# Substitutions in a minibinder against an ArnR1-like protein

The target is an archaeal ArnR1-like winged helix-turn-helix domain-containing protein.

Target sequence: MARVYKDYKVYCCFTLNRLVSELGIDLYQPGLEDKLDEILKGQPSISKEEIKHEIRSNHFMTSKVIEKLEEDGLVKVEKVEGKYGIKITKEGVLYVRKYNQFFMSIYREQIRDHYRFGGMPHWAREVEK

Starting binder sequence: RTGREAIELFRTLLEVLKQKGREKEADVFLKELDAGAAAIGDDKELKAYLEALAQRAEKVFKEAKNPFRALIDVIRQ

The predicted pose of the binder on its target:
Amino acid sequence: MARVYKDYKVYCCFTLNRLVSELGIDLYQPGLEDKLDEILKGQPSISKEEIKHEIRSNHFMTSKVIEKLEEDGLVKVEKVEGKYGIKITKEGVLYVRKYNQFFMSIYREQIRDHYRFGGMPHWAREVEK
Amino acid sequence: RTGREAIELFRTLLEVLKQKGREKEADVFLKELDAGAAAIGDDKELKAYLEALAQRAEKVFKEAKNPFRALIDVIRQ
């Protein structure tokens, strides 16, 4: 059976949406930009291991995804109790709002396959339509 | 800047279509996309070029109408 190569951008999509999901917000609410600084103060830190499990990939790919997102200013990495945690930035939330519908459209099959047995997360519901 | 971001989204969509058996048609649009990216520095001009190209692609790739509409929405921002 041939291996299915996933573009690491789809892993970036999974990672960012996982981080946004922790905020419990409506991405499309009016005036979100003015509220994000306060919302992000309460943001939980997500471990590298949690991201690895979300994207269902290996340690190398998980590090590569986090490094790319940090280089682009979409996440920040911070040290909590001797371990690194990942948080989404304001720019990251706005990036998801701007591009997520496009990503849902082009990665529809990969998203459906990825969450086939574990249940479709709220942020991915559009791919079931 | 938005134009440059849209180039990568457009390329990604065309590569997906290429893998789904539309290689000949996708290659035509990839060549035109690359030509515009190389020739047009002004962001406003680039966005206009990309929008026109995406509208043509929408008509050619009827199976990908929704992704191309989403791409056009991004370009118009």

Every structure here is modelled, and every verdict on binding is a prediction drawn from the modelled interface, not a measurement.

## Design 1: Leu13→Glu

The starting binder has no reliable placement on the target, so Leu13, in its first helix, has no assignable contacts. Does Leu13→Glu leave binding unchanged?

Prediction: No, predicted binding goes down. The placement remains uncertain, so contacts cannot explain why, although a charge generally replaces a hydrophobic side chain poorly. We keep the starting design.

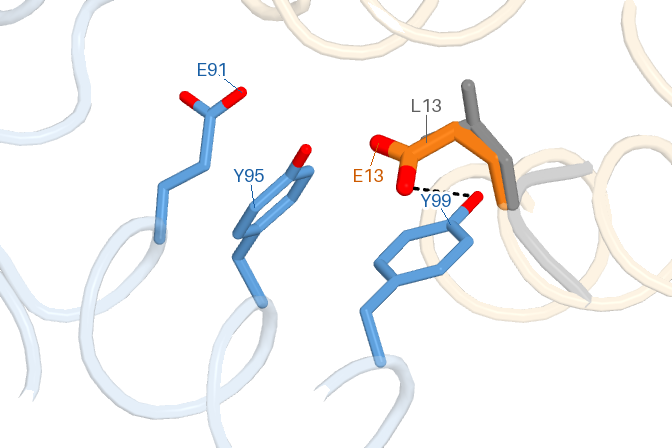
Leu13→Glu near target Glu91, Tyr95 and Tyr99, with the old binder laid onto the new pose, the old side chain gray, the new one orange and target residues blue. In every panel, a dashed line is a polar contact in that particular model; the description keeps to bonds found in a majority of the models.

## Design 2: Leu9→Gln

Binder Leu9 lies one turn earlier, also without defined partners. How does the polar substitution Leu9→Gln alter the interaction?

Prediction: The modelled interaction is diminished, and no dependable complex emerges. The position may need a nonpolar side chain, and Leu9 stays.

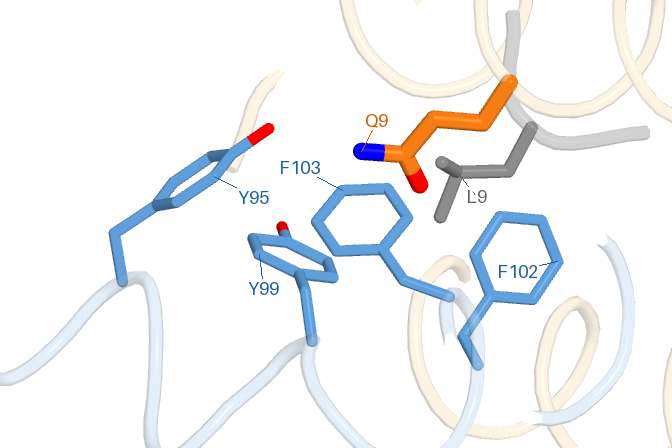
Leu9→Gln with target Tyr95, Tyr99, Phe102 and Phe103.

## Design 3: Leu71→Ile

Leu71 sits in the binder's fourth helix, its contacts likewise unknown. Gain, loss or no change from Leu71→Ile?

Prediction: A computed loss, so Leu71 stays. Isoleucine is the same size but branches closer to the backbone, which suggests that shape matters, though there is still no trustworthy interface to inspect.

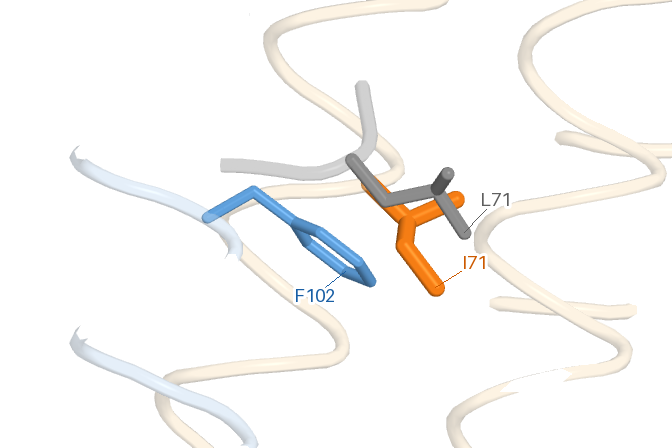
Leu71→Ile with target Phe102.

## Design 4: Ala70→Ile

Next door is binder Ala70, with only a methyl side chain and no established contacts. Is the Ala70→Ile variant a weaker or stronger partner for the target?

Prediction: Stronger, it appears from the model. The binder now takes a well-defined position, with Ile70 resting against target Gln101 and Phe102. The larger hydrophobic group probably reaches a surface that alanine cannot. This becomes the best design so far.

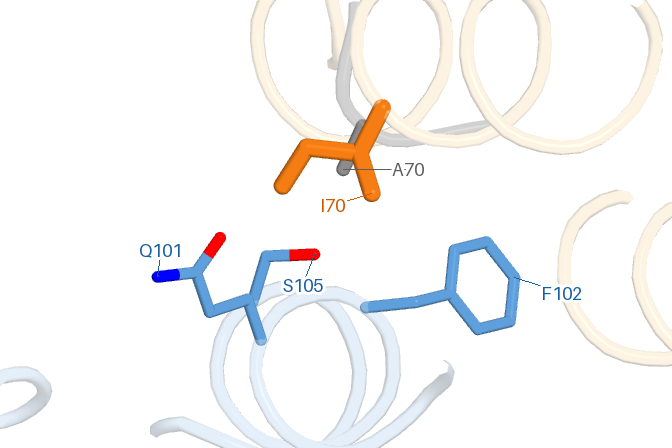
Ala70→Ile with target Gln101, Phe102 and Ser105.

## Design 5: Glu5→Leu

In that design, Glu5 of the binder's first helix forms a salt bridge with target Lys98, and both lies against and hydrogen-bonds to target Tyr99. Does Glu5→Leu leave binding unchanged?

Prediction: No, expected binding goes down, and the binder's placement becomes uncertain again. Leucine can make neither polar interaction, which may account for the decline. Glu5 stays.

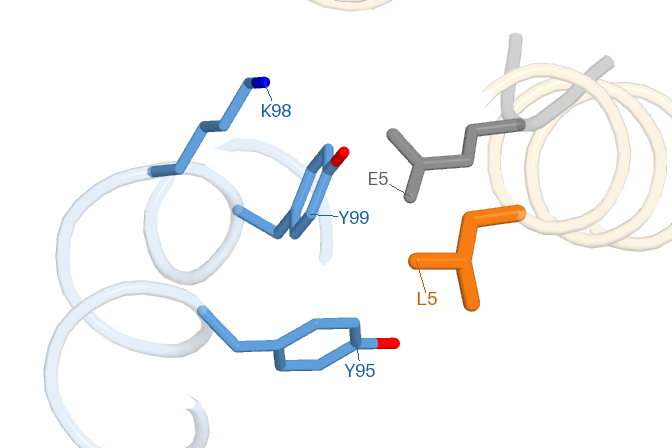
Glu5→Leu with target Tyr95, Lys98 and Tyr99.

## Design 6: Glu5→Phe

Now an aromatic ring replaces that same glutamate, the partner of target Lys98 and Tyr99. What does Glu5→Phe do to the interaction?

Prediction: The computed interaction is diminished. Phe5 still touches target Tyr99, but without the salt bridge or hydrogen bond. Nonpolar contact alone apparently does not replace what glutamate offers here, so we keep Glu5.

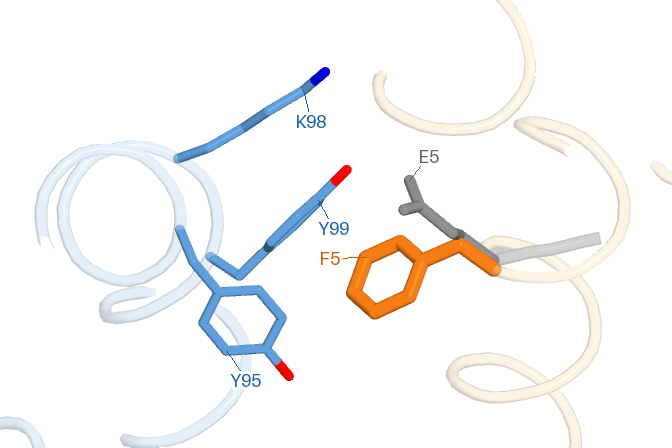
Glu5→Phe with target Tyr95, Lys98 and Tyr99.

## Design 7: Glu8→Arg and Leu71→Pro

Binder Glu8, in the first helix, has no lasting target contact, while Leu71 only grazes target Phe102. Gain, loss or no change from Glu8→Arg with Leu71→Pro?

Prediction: A large predicted loss, with no reliable complex. Proline lacks the backbone NH that helices use for hydrogen bonding and may distort the fourth helix, but the charge reversal could also contribute. Neither is kept.

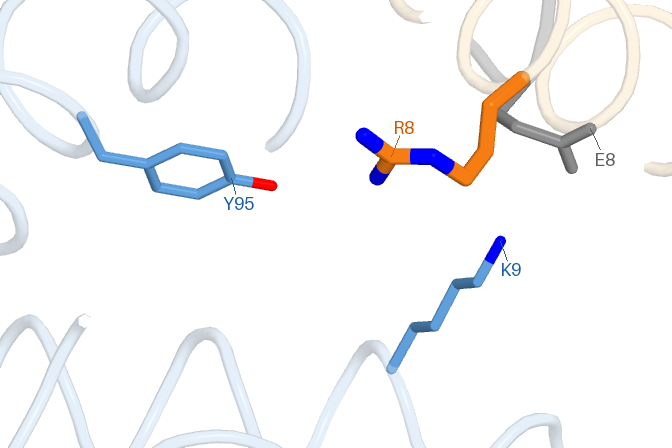
Glu8→Arg with target Lys9 and Tyr95, the variant laid onto the earlier design's pose.

## Design 8: Arg1→Pro and Glu45→Lys

Neither Arg1, in the binder's N-terminal loop, nor Glu45, in its third helix, touches the target consistently. Do Arg1→Pro and Glu45→Lys make a weaker or stronger partner?

Prediction: Stronger, as modelled. Pro1 settles against target Lys98, and binder Leu71 now makes fuller contact with target Phe102. Lys45 finds no steady partner. The added packing is a plausible cause, but the credit cannot be divided between the substitutions. Both join Ile70 in the best design so far.

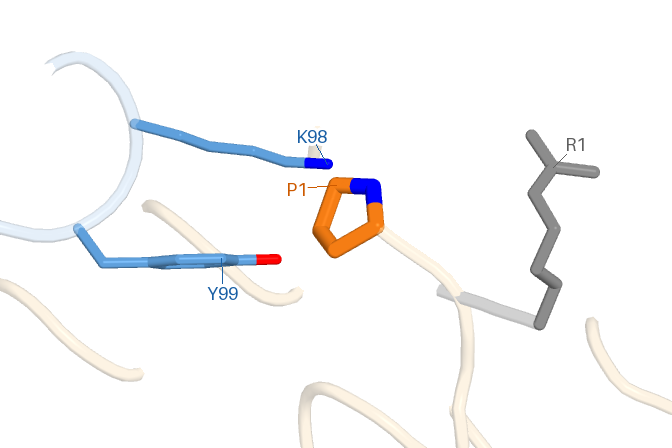
Arg1→Pro with target Lys98 and Tyr99, the old binder laid onto the new pose.

## Design 9: Leu9→Tyr and Gln19→Ser

Binder Leu9 now nestles among target Tyr99, Phe102 and Phe103. Further along its helix, Gln19 just brushes target Tyr5 and Asp7. Do Leu9→Tyr and Gln19→Ser leave binding unchanged?

Prediction: No, predicted binding falls sharply, and the binder loses its defined position. Tyrosine may be too bulky or too polar for that aromatic cluster, although serine, a poorer helix former, could share the blame. Both are dropped.

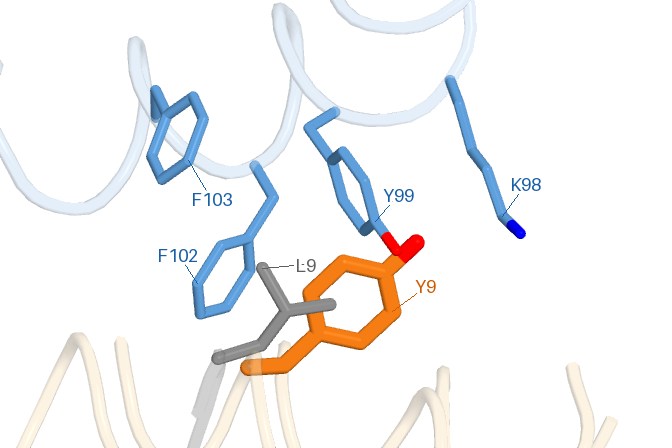
Leu9→Tyr with target Lys98, Tyr99, Phe102 and Phe103.

## Design 10: Val74→Leu

Val74, in the binder's fourth helix, scarcely reaches target Tyr99. How does Val74→Leu alter the interaction?

Prediction: The modelled interaction is enhanced. Leu74 lies against both Tyr99 and Phe102 of the target, probably thanks to its longer reach. Binder Pro1 shifts from target Lys98 to Tyr99, binder Glu5 loses its salt bridge and hydrogen bond, and binder Lys65 approaches target Arg108, another positive charge. Better hydrophobic packing seems to outweigh these apparent costs. Leu74 enters the best design so far.

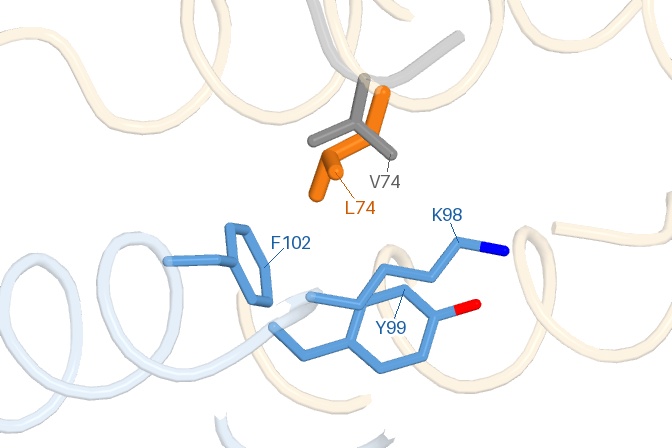
Val74→Leu with target Lys98, Tyr99 and Phe102.

## Design 11: Pro1→Trp and Val16→Leu

Binder Pro1 rests on target Tyr99, and Val16, in the binder's first helix, on target Tyr107. Gain, loss or no change from Pro1→Trp with Val16→Leu?

Prediction: A large computed loss. Trp1 touches target Lys98 and Tyr99, and Leu16 touches target Ile106 and Tyr107, but binder Leu9 loses contact with target Phe103. Extra bulk at the edges may unseat the centre of the interface, and either substitution could be responsible. Neither is carried forward.

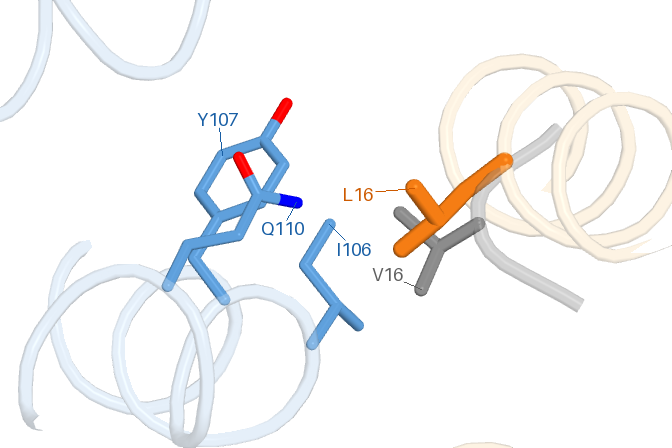
Val16→Leu with target Ile106, Tyr107 and Gln110.

## Design 12: Phe10→Met

Phe10, in the binder's first helix, makes no persistent contact with the target. Is the Phe10→Met variant a weaker or stronger partner?

Prediction: Apparently neither, as predicted binding is about the same. Met10 also lacks a steady target contact. Binder Lys65 gains a backbone hydrogen bond with target Ser105, while binder Thr12 parts from target Ile106, changes that may offset each other. We retain Phe10.

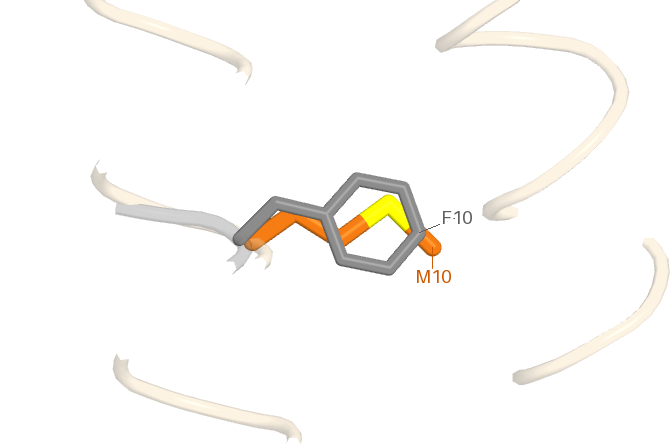
Phe10→Met, with no target residue near enough to draw.

## Design 13: Pro67→Tyr

Pro67, in the binder's fourth helix, sits against target Ile106. Does Pro67→Tyr leave binding unchanged?

Prediction: No, computed binding goes down. Tyr67 contacts target Ser105 and Ile106, binder Glu5 regains its hydrogen bond to target Tyr99, and binder Lys65 moves away from target Arg108. These changes look favorable and do not explain the result. Perhaps proline's rigidity helps shape this part of the binder. Pro67 stays.

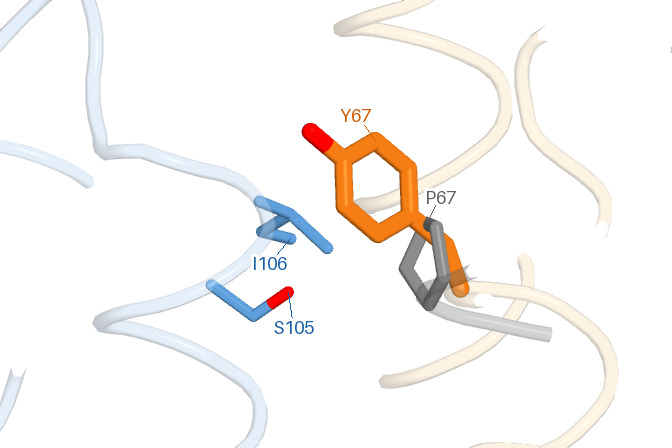
Pro67→Tyr with target Ser105 and Ile106.

## Design 14: Thr12→Phe and Val16→Leu

On successive turns of the binder's first helix, Thr12 meets target Ile106 and Val16 meets target Tyr107. How do Thr12→Phe and Val16→Leu together alter the interaction?

Prediction: The expected interaction is greatly diminished, and the binder can no longer be placed reliably. Two larger neighbors may crowd a closely fitting surface, though their separate effects are unknown. Both are set aside.

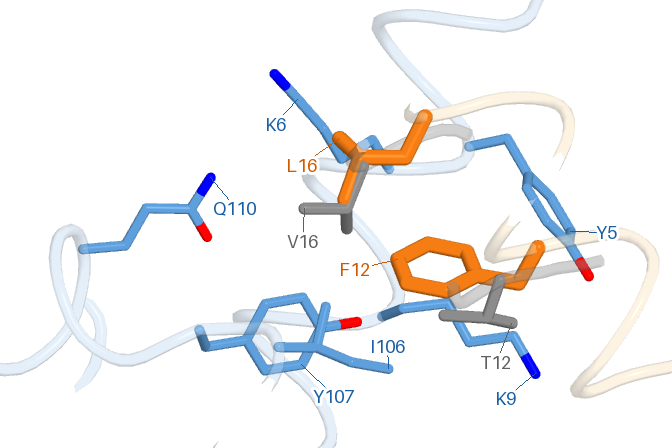
Thr12→Phe and Val16→Leu with target residues including Ile106, Tyr107 and Gln110.

## Design 15: Pro1→Tyr and Val16→Ile

Return to binder Pro1 and Val16, which touch target Tyr99 and Tyr107 respectively. Gain, loss or no change from Pro1→Tyr with Val16→Ile?

Prediction: A large predicted loss, leaving no dependable interface. Isoleucine keeps valine's branching but adds a carbon, and tyrosine is much bigger than proline. Size is again a possible cause, at either position. The best design so far is unchanged.

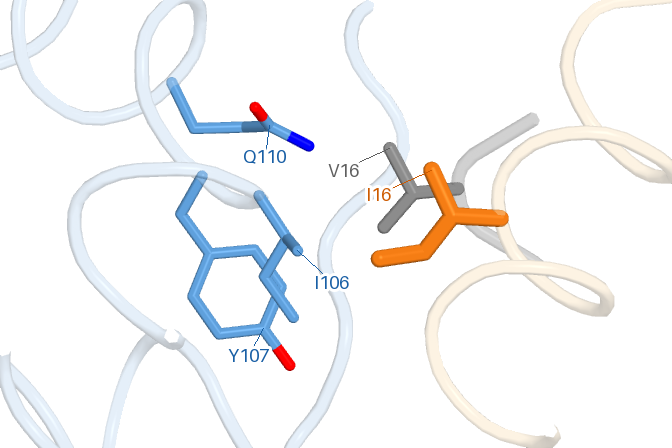
Val16→Ile with target Ile106, Tyr107 and Gln110.

## Design 16: Leu9→Tyr and Gln19→Phe

Binder Leu9 still lies among target Tyr99, Phe102 and Phe103, while binder Gln19 skims target Tyr5 and Gln110. Do Leu9→Tyr and Gln19→Phe make a weaker or stronger partner?

Prediction: Much weaker, it appears from the model, with no settled placement, so neither is kept. Tyr9 has now fared badly alongside both a small polar and a large aromatic residue at position 19. That casts suspicion on the tyrosine, although both designs also remove Gln19.

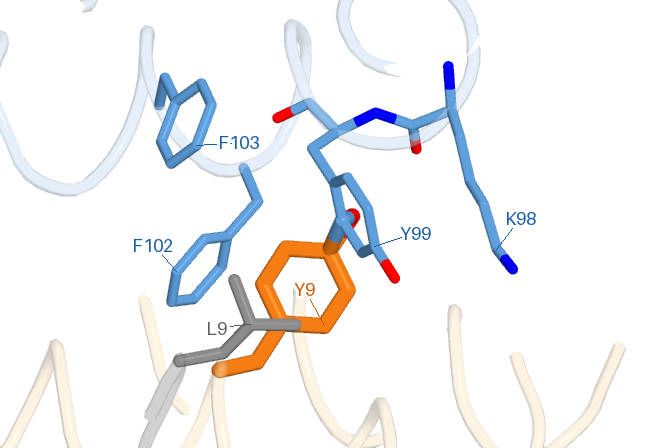
Leu9→Tyr with target Lys98, Tyr99, Phe102 and Phe103.

## The best design overall

Design 10 ranks best, carrying Arg1→Pro, Glu45→Lys, Ala70→Ile and Val74→Leu. Its predicted binding is far better than that of the start, and its interface is modelled with confidence.

Final sequence: PTGREAIELFRTLLEVLKQKGREKEADVFLKELDAGAAAIGDDKKLKAYLEALAQRAEKVFKEAKNPFRILIDLIRQ

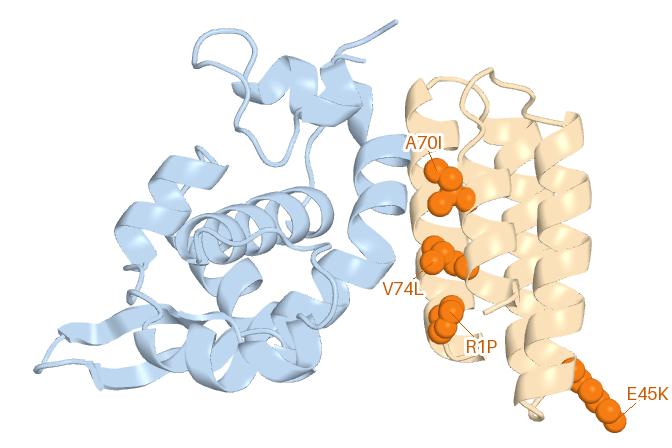
The whole final complex, with the target pale blue, the binder pale orange and side chains that differ from the start as orange spheres.

## What does this target want from a binder?

The predictions favor aliphatic side chains covering the target's helical patch of Tyr99, Phe102, Phe103, Ile106 and Tyr107. Target Phe102 is the hub, met by binder Leu9, Leu13, Ile70, Leu71 and Leu74. Isoleucine is preferred to alanine at binder position 70 and leucine to valine at 74, probably for their reach, while leucine outperforms the alternatives tried at 9, 13 and 71.

Around this core, the predictions favor compact binder residues: Pro1 against target Tyr99, Thr12 and Pro67 against target Ile106, and Val16 against target Tyr107. Glutamate is preferred to leucine or phenylalanine at binder position 5, although its polar contacts do not persist in the final model. Binder Lys65 hydrogen-bonds to the backbone of target Lys129, and its closeness to target Arg108 seems tolerated.

The predictions disfavor glutamine at binder position 9, glutamate at 13, tyrosine at 67 and isoleucine at 71. On the less certain evidence of paired substitutions, they also argue against proline at 71 and added bulk at 1, 9, 12 or 16. A larger side chain seems to help where the old one falls short of the target, but touching more residues does not by itself improve predicted binding.